Mutating a nanobody against a DUF6751 family protein

The starting design is a 121-residue nanobody modelled against a DUF6751 family protein from Eubacteriales. It lies across the target's strands and neighbouring loops, using all three CDRs and part of its framework.

Target: MFPHTITLYNYTKAGYNRTVLRGVLWEDTKAKNVNKSGSAAVDSVRVFIPFDVDSGDAVYKLPADYQIAPAGSWTMQTKPKDFIVKGECSFAPVPGGSISELTQNYDALSITSVTTCDFGSLQHWEVGGK

Starting design: EVQLVESGGRLVRTGGSLRLSCAASGFTISDYLMGWFRQAPGKEREVVAAILGLRGYRWHADFVKGRFTISRDNAKNTVYLQMNSLKPEDTAVYYCAARSLYSTSSDDIYWGQGTQVTVSS

This is the structural model for those sequences.
Amino acid sequence: MFPHTITLYNYTKAGYNRTVLRGVLWEDTKAKNVNKSGSAAVDSVRVFIPFDVDSGDAVYKLPADYQIAPAGSWTMQTKPKDFIVKGECSFAPVPGGSISELTQNYDALSITSVTTCDFGSLQHWEVGGK
Amino acid sequence: EVQLVESGGRLVRTGGSLRLSCAASGFTISDYLMGWFRQAPGKEREVVAAILGLRGYRWHADFVKGRFTISRDNAKNTVYLQMNSLKPEDTAVYYCAARSLYSTSSDDIYWGQGTQVTVSS
Repeated sequence: MFPHTITLYNYTKAGYNRTVLRGVLWEDTKAKNVNKSGSAAVDSVRVFIPFDVDSGDAVYKLPADYQIAPAGSWTMQTKPKDFIVKGECSFAPVPGGSISELTQNYDALSITSVTTCDFGSLQHWEVGGK
Repeated sequence: EVQLVESGGRLVRTGGSLRLSCAASGFTISDYLMGWFRQAPGKEREVVAAILGLRGYRWHADFVKGRFTISRDNAKNTVYLQMNSLKPEDTAVYYCAARSLYSTSSDDIYWGQGTQVTVSS
């Protein structure tokens, strides 16, 4: 199991779903200070998330399925804009509420890229944030 | 040109130890997800261990946890697999593998040619 925890905030029409994901690897890419492509905004963080990550009672859904039935679920997507926070963040979205408290008062990063990786039974997402 | 060259596979007795090496060229291993896979005759290739990130975080499959240890030496651009308490079921060809962080395709996994490990009872 990877040693880190993140808190994921996925958009729904009624607000945001909050999911704690345990067993991820959070890597601060700022120490490398590298944009090798030169064509995209530099991500400050990369998160490695195994497909079997501990998401508690919440169920992973593909983005299309998540948007249809988001209750009790989470996804990995770049549109709509979702956010991650290192650790178990205490911000609890309210129904119909704004995400502005999260983005203004916590060290939240927006998800900018999601790549699915197949490395044998170590299947995972590589998630970029800034 | 990306190349991965494994070495160190040989015949060992049950309970023995062995260290595999994977010398990498054409890229910097600390920028990649590096791993060891194995394939026994008639079985699918399976991941054994991986190492990733700037600090070299180690991951091991449950069936080898406590017995095998992945490591790397960034100065030599080399990844290792220390195998202890070997069992006959560890008999396989062991492959070094590398995956680029910026790929969107599964055919961007680079493979070595493999090194045979045989564990006798």

Numbering runs sequentially along each chain rather than by an antibody scheme. The target's F119 sits in a pocket formed by binder residues L33, F37, A50, A97, R99 and I109. CDR2 covers a hydrophobic patch around the target's F2, P3 and L25, while CDR3 reaches the target's F48. All structures and binding effects described here are computed predictions, not experimental findings. Each step mutates the parent, meaning the best design so far.

Step 1 makes two CDR2 mutations, R55E and Y57F. R55 only grazes the target's E27, while Y57 rests on the target's P3 and L25. In the prediction, this variant looks like a better binder than the parent. E55 has no lasting contact, but F57 keeps both partners and adds the target's F2. A ring without a hydroxyl plausibly suits this nonpolar patch, although the charge reversal at 55 may also contribute. Both mutations carry forward.

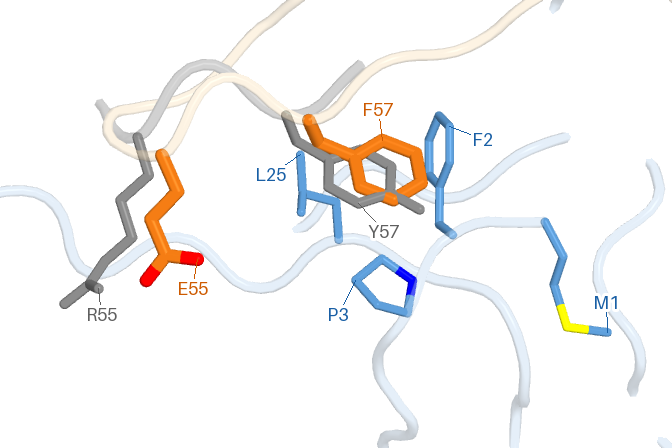
Y57F and R55E beside target residues F2, P3 and L25, with old side chains in gray, new ones in orange and the target's residues in blue. The close-ups each come from a single predicted structure, whose polar contacts are dashed; the text follows the consensus of the predictions, so the two can differ.

Step 2 combines G53E, W59L and D107Y. G53 brushes the target's E27, W59 lies against the target's F2 and L122, and D107 has no regular partner. With these mutations, the nanobody is predicted to bind far less strongly. It cannot be placed reliably on the target, so there are no new contacts to inspect. Shrinking the tryptophan or crowding the glycine's position could be responsible. The parent stays.

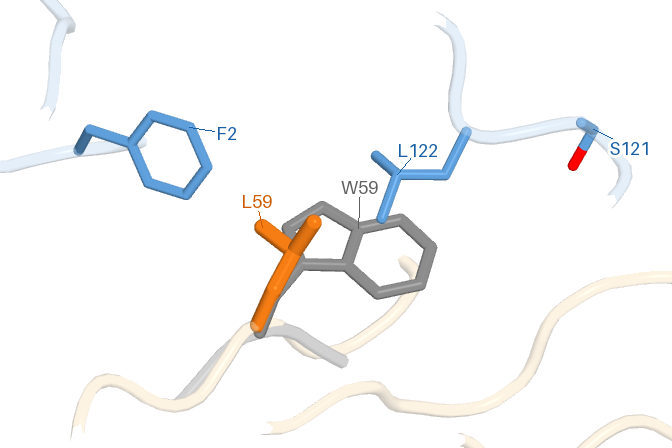
W59L with the target's F2, S121 and L122.

Step 3 pairs F57Y with Y102D. F57 covers the target's F2, P3 and L25, and Y102 in CDR3 lightly touches the target's N33 and R46. The pair is expected to lower affinity. Y57 keeps the patch and hydrogen bonds to the backbone of the target's M1, D102 only skims R46, and the binder's V47 loses the target's F119. The added hydrogen bond apparently does not offset a more polar ring at 57, the loss of a ring at 102, or both. Neither mutation is kept.

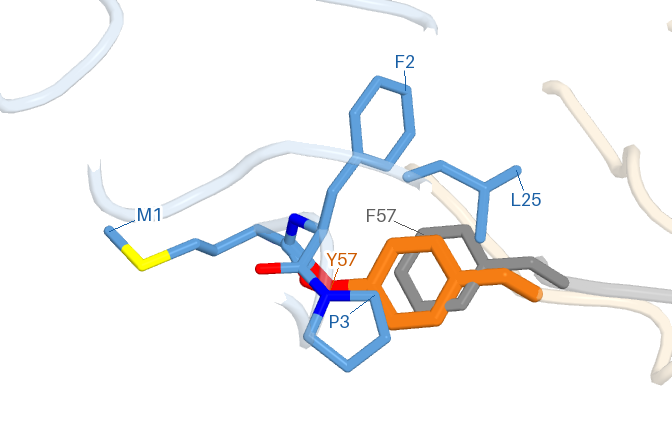
F57Y with the target's M1, F2, P3 and L25.

Step 4 introduces L52R, G53H and A97F. On the target, L52 contacts F48, G53 grazes E27 and A97 meets F119. In the model, the combination appears to compromise binding severely. No dependable binding arrangement emerges. All three side chains grow, and one brings charge to a hydrophobic contact, so poor fit is a reasonable guess. The parent is unchanged.

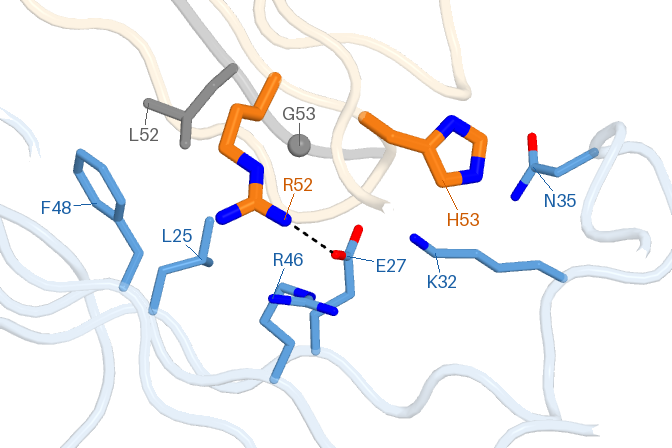
L52R and G53H near the target's L25, E27, R46 and F48.

Step 5 tries L33D in CDR1 and L101R in CDR3. L33 touches the target's F119, while L101 leans on the target's R46 and shares a backbone hydrogen bond with it. The modelled variant looks like a worse binder than the parent. D33 forms a salt bridge with the target's R46, and R101 forms one with the target's E27. However, each also approaches like charges on the target: E126 for D33, and K32 and R46 for R101. Binder positions 33, 47 and 50 all lose F119. Repulsion and lost packing probably outweigh the salt bridges, and the pair is dropped.

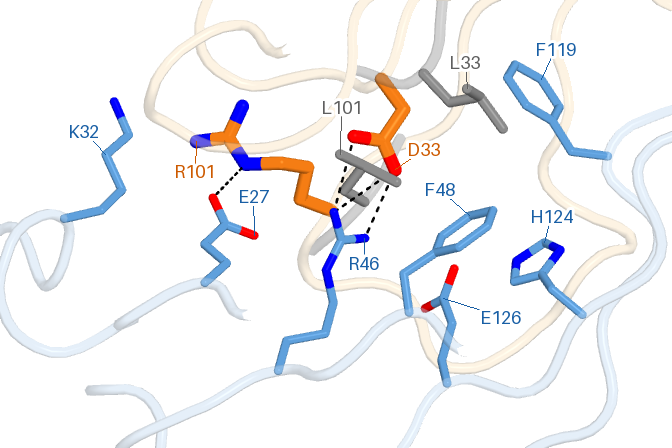
L101R and L33D among the target's E27, K32, R46, F119 and E126.

Step 6 makes Y102F and D107Y. Y102 has only glancing contact with the target's N33 and R46, and D107 has no steady contact. Mutated this way, the nanobody is predicted to bind more strongly. F102 settles against the target's R46, F48 and E126, with a backbone hydrogen bond to E126, while Y107 remains unengaged. The contacts suggest that removing the hydroxyl lets the ring sit closer, though the two mutations are not tested separately. Both join the parent.

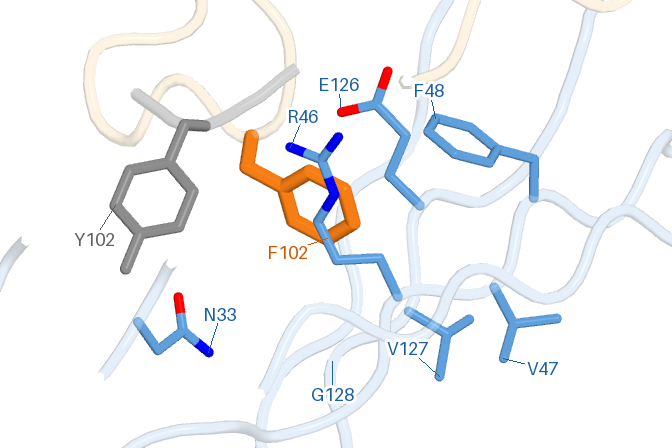
Y102F with the target's R46, F48 and E126.

Step 7 brings in R58P, L101H and S106A. L101 now just brushes the target's R46 and E126, and the other two have no consistent contact. These mutations are expected to raise affinity. H101 lies against the target's F48 and E126 and hydrogen bonds to E126, although the binder's L52 loses the target's L25. Histidine offers a flat ring with polar nitrogens, which likely suits adjacent aromatic and acidic partners. P58 and A106 gain no contacts but could act through loop shape. All three carry forward.

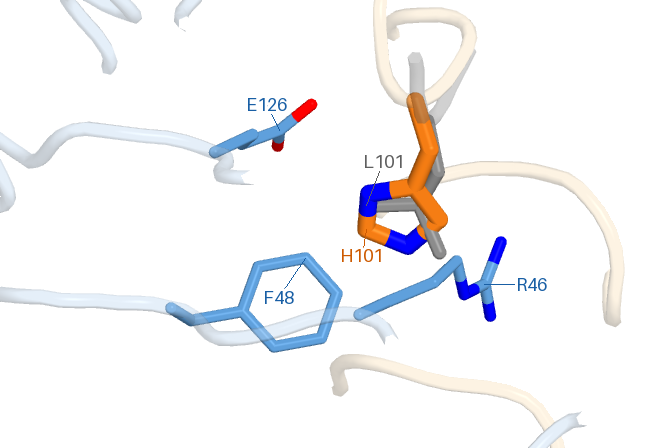
L101H with the target's R46, F48 and E126.

Step 8 combines W59L, A97L and F102H. On the target, W59 touches F2 and L122, A97 touches F119, and F102 lies along R46, E126, V127 and G128. In the prediction, this set appears to weaken binding greatly. Both leucines keep the old partners, but H102 only grazes the target's T115. The binder's F37 and V47 also lose the target's G120, and its A50 loses F119. Losing the phenylalanine's packing is one likely cost, and crowding at 97 may be another. The set is discarded.

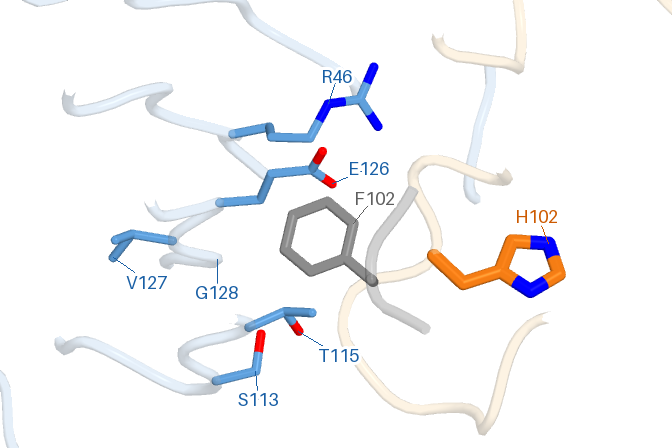
F102H with the target's R46, T115, E126, V127 and G128.

Step 9 makes L33D and F102D. L33 lines the pocket for the target's F119, and F102 has its packing and its backbone hydrogen bond to the target's E126. As modelled, the variant looks like a far worse binder than the parent. D33 still touches F119 and pairs with the target's R46, but sits near the like charge of E126. D102 holds no contact, which suggests that a short, charged side chain cannot replace the ring. The parent stands.

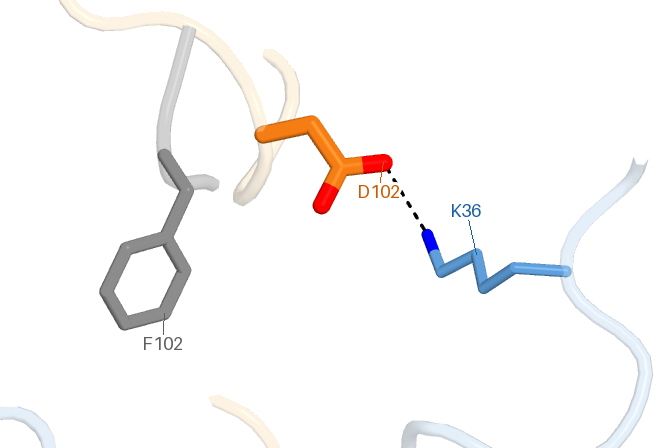
F102D near the target's K36, with the old binder laid onto the new pose.

Step 10 tests W59M and F102R. W59 rests on the target's F2 and L122, and F102 on the target's R46 and E126 through G128. With this pair, the nanobody is expected to bind much less strongly. M59 keeps both partners, whereas R102 finds none, even with an acidic residue at its former site. That site seems to reward nonpolar packing over charge, though the smaller side chain at 59 may also cost something. Neither mutation is retained.

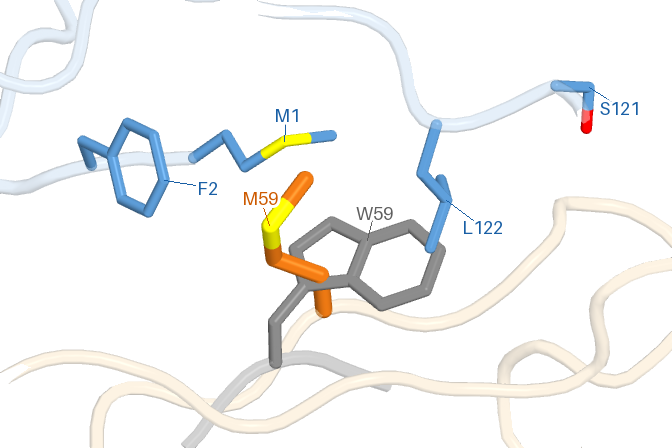
W59M with the target's F2, S121 and L122.

Step 11 changes CDR2 with L54Y and F57L. L54 touches the target's E27 and K32, with a backbone hydrogen bond to E27, and F57 covers the target's F2, P3 and L25. The mutations are expected to lower affinity sharply. Y54 preserves the old contacts, while L57 trades the target's P3 for M1. Aromatic rings often stack well on proline, so that loss may matter, but the contacts hardly explain so large a drop. The parent stays.

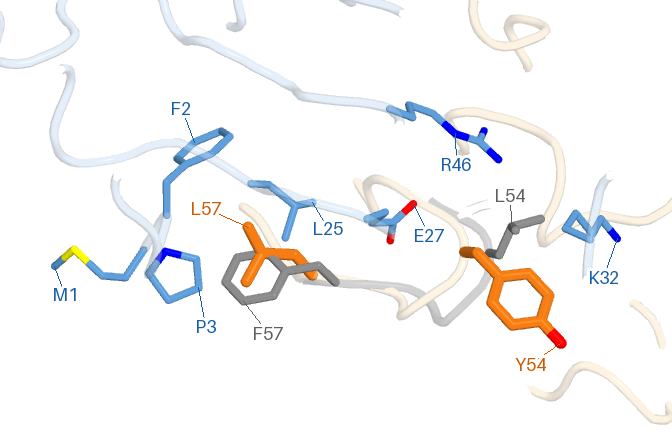
L54Y and F57L with the target's M1, F2, P3, L25, E27 and K32.

Step 12 pairs G53H with F102E. G53 skims the target's E27, R46 and F48, and F102 occupies its site by the target's E126. In the model, the pair appears to compromise binding heavily. H53 gains the target's F48 and Y107 reaches the target's D118, but E102 is disengaged and the binder's H101 loses both F48 and E126. Glutamate may be repelled by E126, and H53 may compete with H101 for space. Both are set aside.

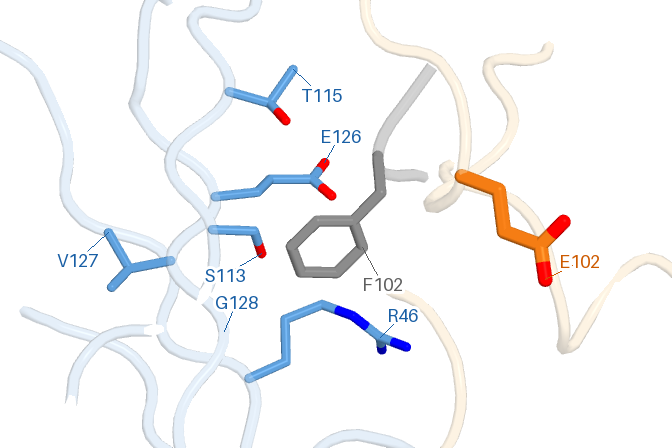
F102E with the target's R46, E126, V127 and G128.

Step 13 introduces M34G, F57W and A97L. M34 grazes the target's F119, A97 sits against it, and F57 lies on the target's F2, P3 and L25. The computed variant looks like a much worse binder than the parent. W57 and L97 keep the same partners, G34 has none, and the binder's R99 gains a salt bridge to the target's E126. Yet the framework loses the target's G120 and S121. Leucine may crowd the pocket, and glycine at a normally buried position may loosen the fold, so tryptophan cannot be judged alone. None carries forward.

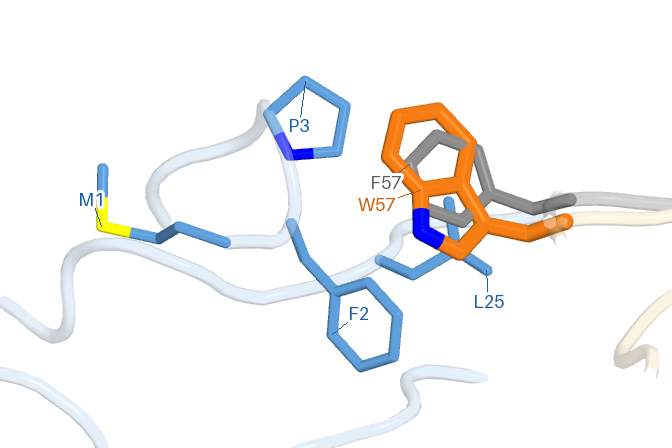
F57W with the target's M1, F2, P3 and L25.

Step 14 makes L33R, G35H and A97L. L33 and A97 flank the target's F119, and G35 lightly touches it. Together they are expected to reduce affinity greatly. The nanobody shifts, and R33 meets the target's F48 and forms a salt bridge with E126, close to the like charge of R46. H35 now contacts F119, but binder positions 33, 50 and 97 no longer do. The added bulk probably fills space that F119 needs. The parent is retained.

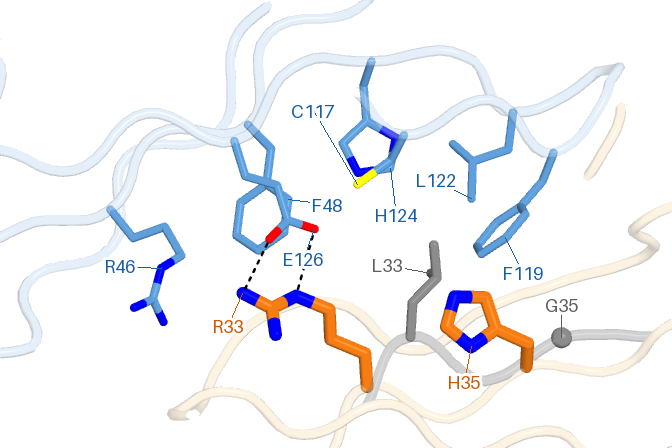
L33R and G35H among the target's R46, F48, F119 and E126.

Step 15 combines F57L and A97D. F57 rests on the target's F2, P3 and L25, and A97 on the target's F119. So mutated, the nanobody is predicted to bind far more weakly. Its placement is too uncertain to give contacts. Burying a carboxylate beside F119 would likely be costly, and removing the ring at 57 may add to that. The pair is dropped.

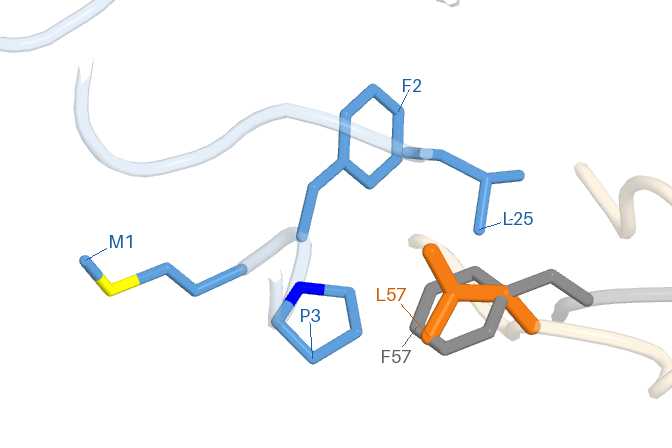
F57L with the target's M1, F2, P3 and L25.

Step 16 tries L33F and S100Y. L33 contacts the target's F119, and S100 brushes the target's E126. In the prediction, the pair appears to compromise binding. The nanobody moves, F33 meets the target's F48 instead of F119, and Y100 has no stable partner. The binder's R99 pairs with E126 but nears the target's R46, and the framework loses the target's G120 and S121. Even a hydrophobic replacement at 33 may be too large for the original fit. The parent remains.

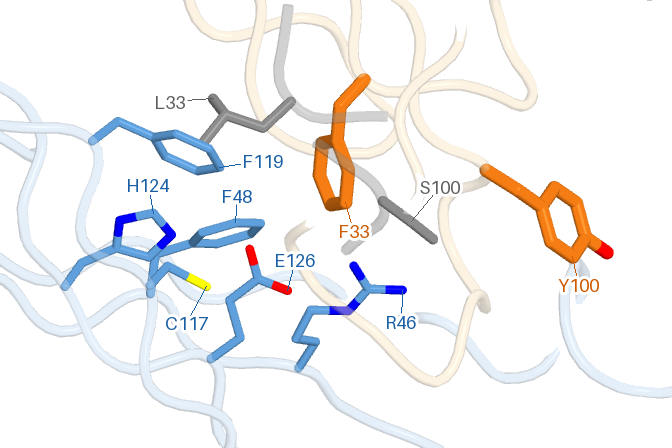
L33F and S100Y among the target's R46, F48, F119 and E126.

The best design overall comes from step 7 and carries R55E, Y57F, R58P, L101H, Y102F, S106A and D107Y. Its interface is modelled with confidence, and it is predicted to bind far better than the starting design.

Final design: EVQLVESGGRLVRTGGSLRLSCAASGFTISDYLMGWFRQAPGKEREVVAAILGLEGFPWHADFVKGRFTISRDNAKNTVYLQMNSLKPEDTAVYYCAARSHFSTSAYDIYWGQGTQVTVSS

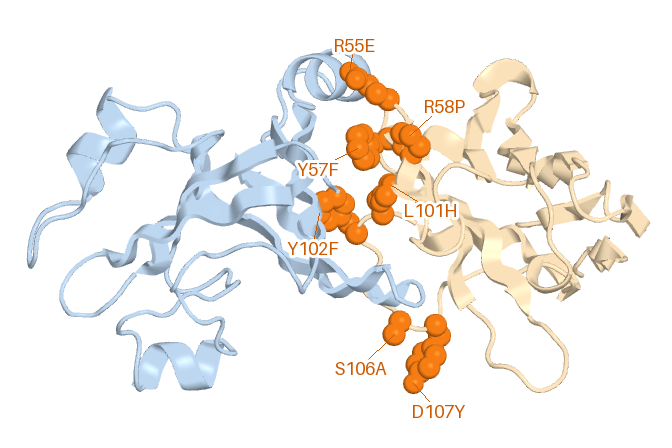
The whole final complex, with the target in pale blue, the binder in pale orange and the side chains that differ from the start as orange spheres.

The predictions favor a binder that leaves a largely nonpolar pocket open for the target's F119, lined by L33, F37, V47, A50, A97 and R99. Leucine at 33 and small residues at 35 and 97 appear to fit it best. In CDR2, they favor phenylalanine at 57 on the target's F2, P3 and L25, supported by hydrophobic L52 and W59, glycine at 53, and the backbone hydrogen bond from L54 to the target's E27. In CDR3, they favor histidine at 101, which packs and hydrogen bonds at the target's E126, and phenylalanine at 102 against the target's R46 and E126 through G128.

Because the mutations come in groups, these preferences are inferences. They argue against adding bulk or charge around the target's F119, replacing the ring at binder position 57 with leucine, and putting polar or charged side chains at 102. They also argue against trading packing for salt bridges near the target's R46 and E126, where a charge that attracts one residue can repel its neighbour.